The target is a DUF2383 domain-containing protein from Siphonobacter, and the sequence used may be a single domain of it.

Target sequence: MGTTAPNELRVLVQSLSQLVRAARECQSKYAHLSHEAKMPRLRQRLSRMNVENECLADELHRYTRQYGIQEEEETEVVVASPAMDWDEELDGCESGTVSILNAFESVMEHRCLTAFPELYKTLTKRREYMSENLSWLRNIRTTALA

The site combines a loop and its flanking helices (target E36 to R45), a helical patch at W86, D87 and L90, and the helical stretch from W136 to L145. The binder is a 65-residue minibinder that meets it mainly through helix 2.

Starting binder: MSIYELFQKFYQNPEIMELFMMRHGLNPDAFEKMIEELIKTVTDPKEREFFEKFLKKFRRLYLGN

All structures here are models, and every statement about binding is a prediction drawn from them, not a measurement. Each mutant is built on and compared with the reference, the best design so far.

F20Y + K57E leaves computed binding about the same. Binder position 20, in helix 2, only grazes target A144 with either ring, and position 57, in helix 4, makes no lasting target contact with either charge. The starting design remains the reference.

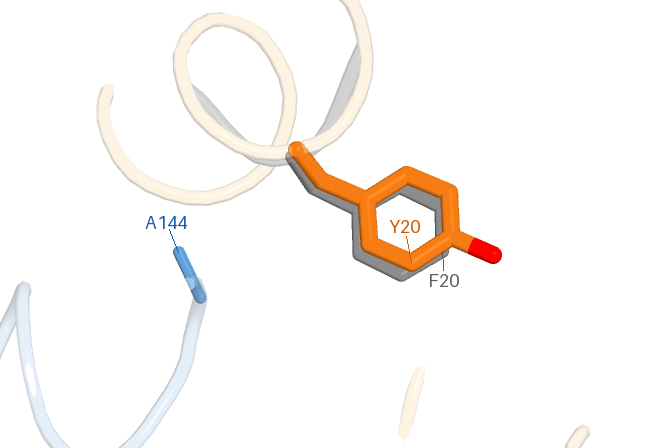
F20Y beside target A144, with the old side chain in gray, the new one in orange and the target in blue. Only one of the repeated predictions is pictured each time, with dashes for its possible hydrogen bonds; the description keeps to bonds found in a majority of the models.

With E18S, computed binding goes down sharply. Binder E18 lies against target M39, P40 and R41 and hydrogen-bonds to the backbone of R41 and L42. The mutant cannot be placed reliably on the target, probably because serine is too short to reach those backbone groups.

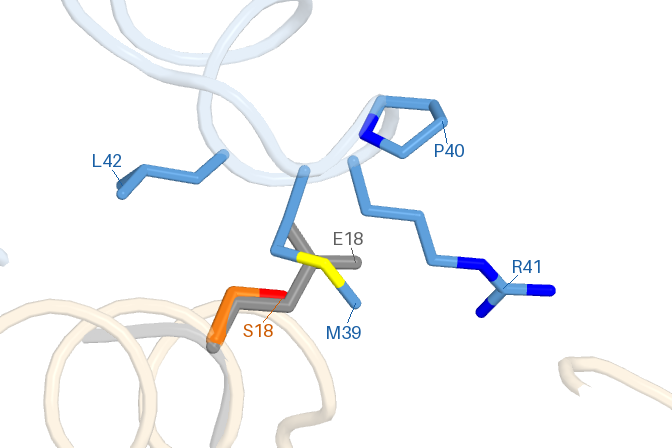
E18S with target M39, P40, R41 and L42.

P14R is computed to be favorable. The helix 2 proline only brushes target R41, whereas arginine rests against it, despite bringing like charges together. The added contact may outweigh the repulsion, or the helix may benefit from losing a proline. P14R joins the reference.

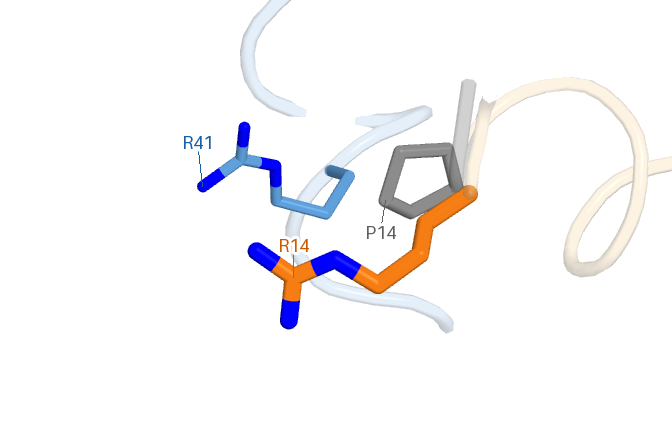
P14R next to target R41.

M1S + R23F is computed to be strongly unfavorable. S1 gives up a faint contact with target T143. F23 still touches target L145 but loses the arginine's contact and salt bridge with D87. Binder I16 and F20 gain contacts with target I140 and A144 respectively, while binder M22 loses target K38. The broken salt bridge is the likelier cause, though the substitutions are not separated.

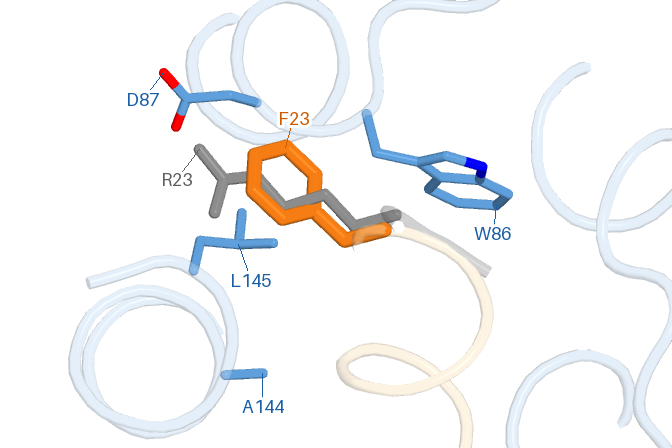
R23F with target W86, D87, A144 and L145.

Computed binding goes up with I3R + F10M. Neither helix 1 position holds a steady contact with the target, before or after, but binder M1 and L6 now settle against target T143. A shift in how helix 1 sits could account for this, and neither substitution can be credited alone. Both are carried forward.

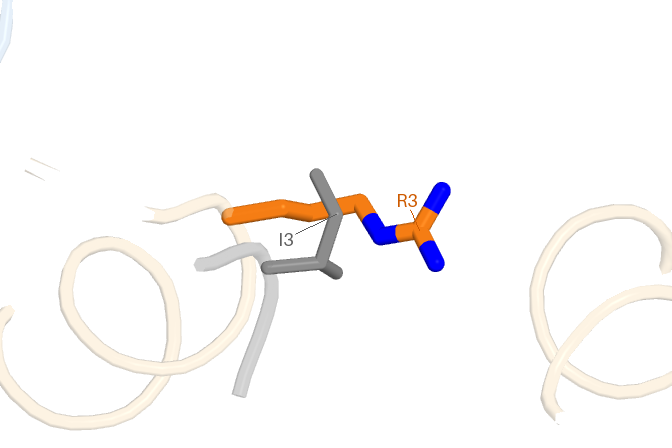
I3R, with no target residue close enough to be drawn.

E18D sends computed binding far down, and the model finds no dependable bound arrangement. Aspartate keeps the charge but is one methylene shorter. This suggests that the hydrogen bonds to the backbone of target R41 and L42 depend on reach, and that charge alone is not enough.

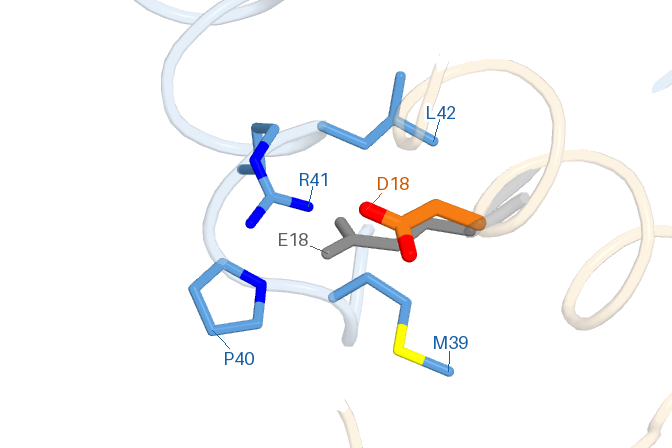
E18D with target M39, P40, R41 and L42.

For L19Q, the computed effect is heavily unfavorable. Binder L19 sits in a hydrophobic pocket made of target L42, W86, L90, I140, A144 and L145. With glutamine, the binder's placement becomes uncertain, presumably because a polar amide is costly to bury among these side chains.

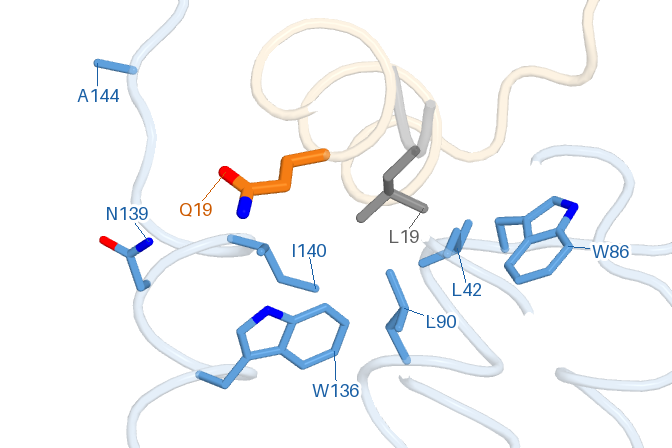
L19Q among target L42, W86, L90, W136, N139, I140 and A144.

E15F + M22L brings a large drop in computed binding. F15 keeps contact with target R41, R45 and W136 and adds L42, but it cannot make the glutamate's salt bridge to R45 or hydrogen bond to W136. L22 holds target M39 and W86 but lets go of A37 and K38. Binder L6, I16 and L19 also lose target T143, A144 and L42, respectively. Either substitution, or both, could be responsible.

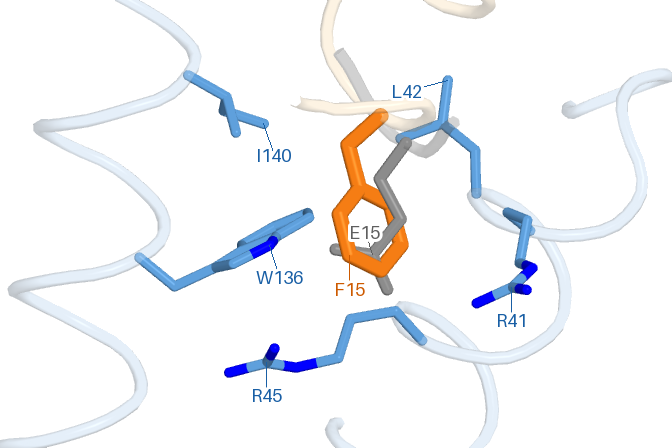
E15F with target R41, L42, R45, W136 and I140.

M22E raises computed binding. Glutamate keeps the methionine's contacts with target A37, K38, M39 and W86 and adds hydrogen bonds to the backbone of K38 and M39, although binder L6 slips off target T143. A carboxylate suits a loop with exposed backbone NH groups, which likely explains the gain. M22E enters the reference.

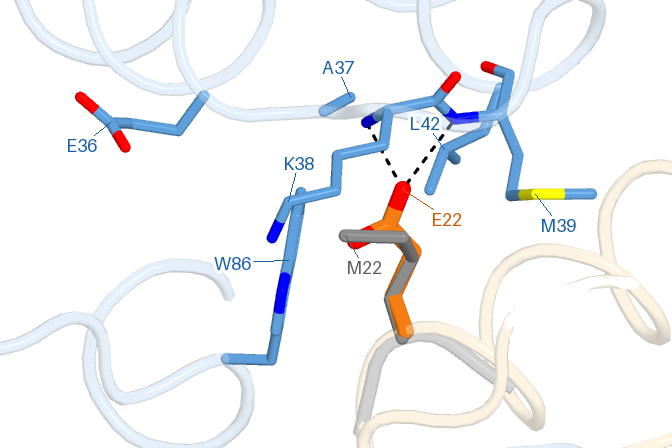
M22E with target E36, A37, K38, M39, L42 and W86.

Under E22I, computed binding falls a long way. Isoleucine touches target M39 and W86 but loses A37, K38 and the hydrogen bonds to the loop. Binder R23 also loses a hydrogen bond to the backbone of target L145, while binder L6 regains target T143. A short, branched, nonpolar side chain seems unable to engage the loop fully.

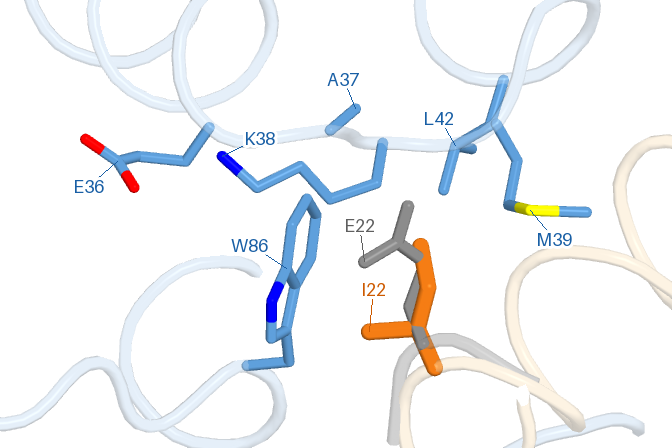
E22I with target E36, A37, K38, M39, L42 and W86.

E15K + E18F is computed to be very unfavorable, and no trustworthy complex emerges. Lysine puts a positive charge where binder E15 pairs with target R45, and phenylalanine cannot replace the hydrogen bonds from binder E18 to the target backbone. Their separate costs are unknown.

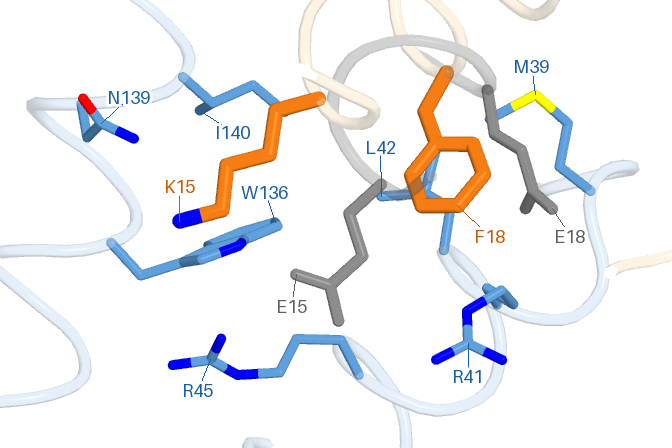
E15K + E18F with target M39, R41, L42, R45, W136, N139 and I140.

Computed binding goes down steeply for R14Y + E18Y, again without a reliable placement. The mutant replaces both the arginine lying against target R41 and the glutamate bonded to the backbone of R41 and L42. Given E18S and E18D, losing that glutamate could be enough, so little is learned about Y14.

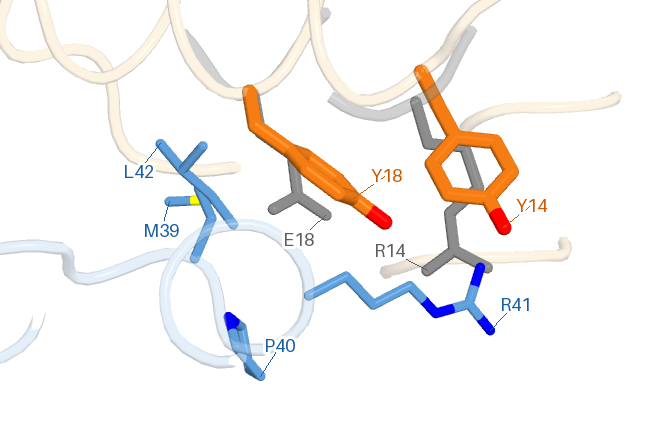
R14Y + E18Y with target M39, P40, R41 and L42.

E15L + E18H lowers computed binding greatly. H18 keeps the glutamate's contacts, including the hydrogen bonds to the backbone of target R41 and L42. L15 stays against target R41, R45 and W136 but has no salt bridge or hydrogen bond. Binder E22 gains target L42, and binder R23 loses its hydrogen bond to target L145. The missing polar contacts at position 15 are a plausible cause, as is removing acidic groups beside the target's arginines, so H18 is not shown to be harmless.

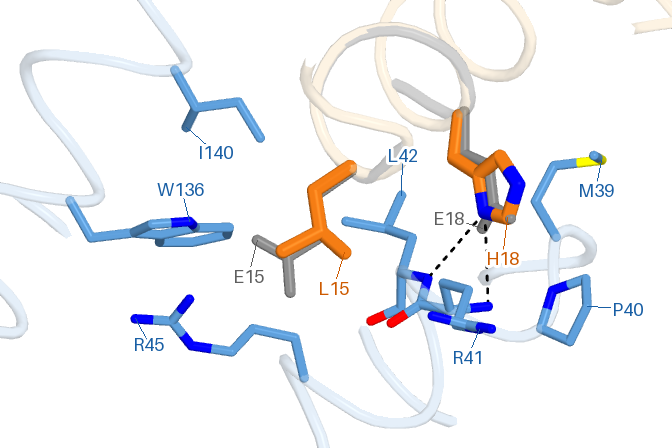
E15L + E18H with target M39, P40, R41, L42, R45, W136 and I140.

M21Q is computed to be roughly neutral. Glutamine only skims target M39, where methionine makes fuller contact, while binder P28 picks up M39 and binder L6 touches target T143. These changes may offset one another. The reference keeps M21.

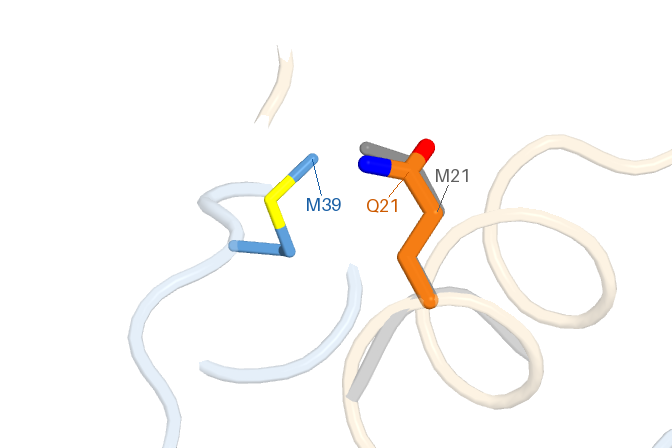
M21Q beside target M39.

Computed binding hardly moves with R14L. Leucine also leans on target R41, without the like charge. Binder Y62 gains a hydrogen bond to R41, and binder E15 loses its close fit against target W136. The earlier gain from P14R therefore seems to reflect side-chain contact or the removal of proline more than charge. R14 stays.

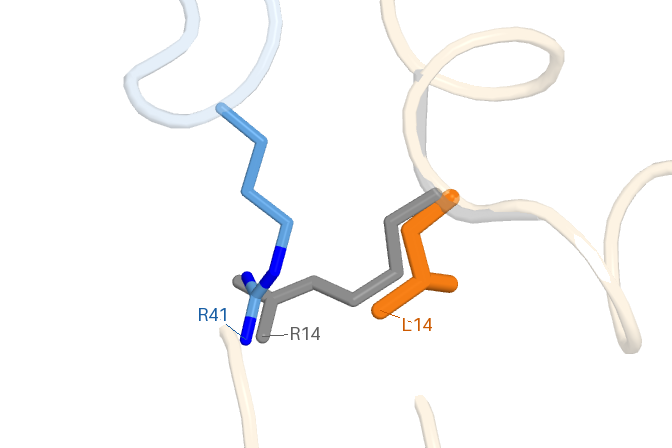
R14L next to target R41.

E22K is computed to be severely unfavorable, leaving the binder without a well-defined position. Lysine cannot accept the hydrogen bonds that glutamate takes from the backbone of target K38 and M39. Methionine lacks them too and is tolerated, so a positive charge near the backbone NH groups and K38 probably adds to the cost.

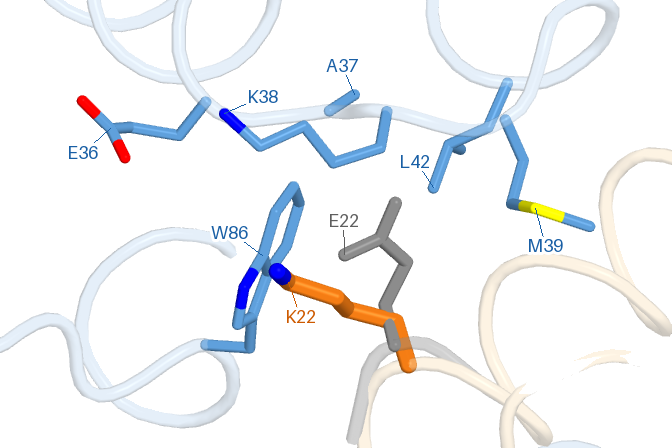
E22K with target E36, A37, K38, M39, L42 and W86.

The best design overall carries I3R + F10M + P14R + M22E. Its computed binding is far above that of the starting design, and its interface is modelled with confidence.

Final binder: MSRYELFQKMYQNREIMELFMERHGLNPDAFEKMIEELIKTVTDPKEREFFEKFLKKFRRLYLGN

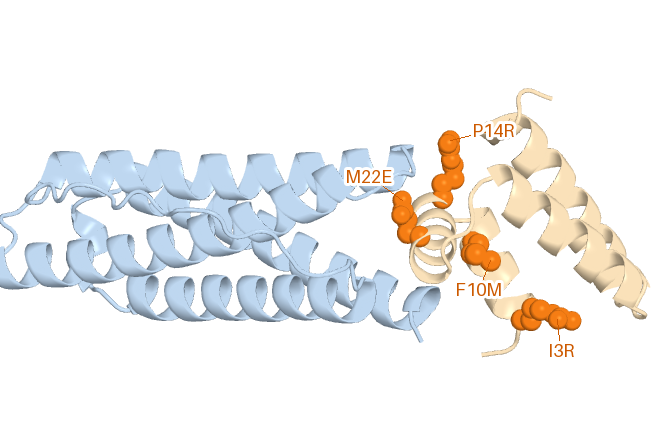
The final complex, with the target in pale blue, the binder in pale orange and the side chains that differ from the start as orange spheres.

For this target, the predictions favor a binder helix with a hydrophobic anchor surrounded by well-placed polar side chains. Binder position 19 needs a nonpolar residue such as leucine for the pocket around target L42, W86 and I140. Glutamate is preferred at position 18, to reach the backbone of target R41 and L42, and at position 22, to bond with the backbone of target K38 and M39. Binder E15, facing target R45 and W136, and binder R23, facing target D87, also look worth keeping, though they are only changed alongside other substitutions.

There is more latitude at the edges. Binder position 14 takes arginine or leucine, position 21 takes methionine or glutamine, and F20Y + K57E is tolerated. Helix 1 changes away from the contact surface can help, as I3R + F10M does. The predictions argue against shortening binder position 18, making 19 polar, putting isoleucine or lysine at 22, and trading the salt bridges at 15 and 23 for hydrophobic contact.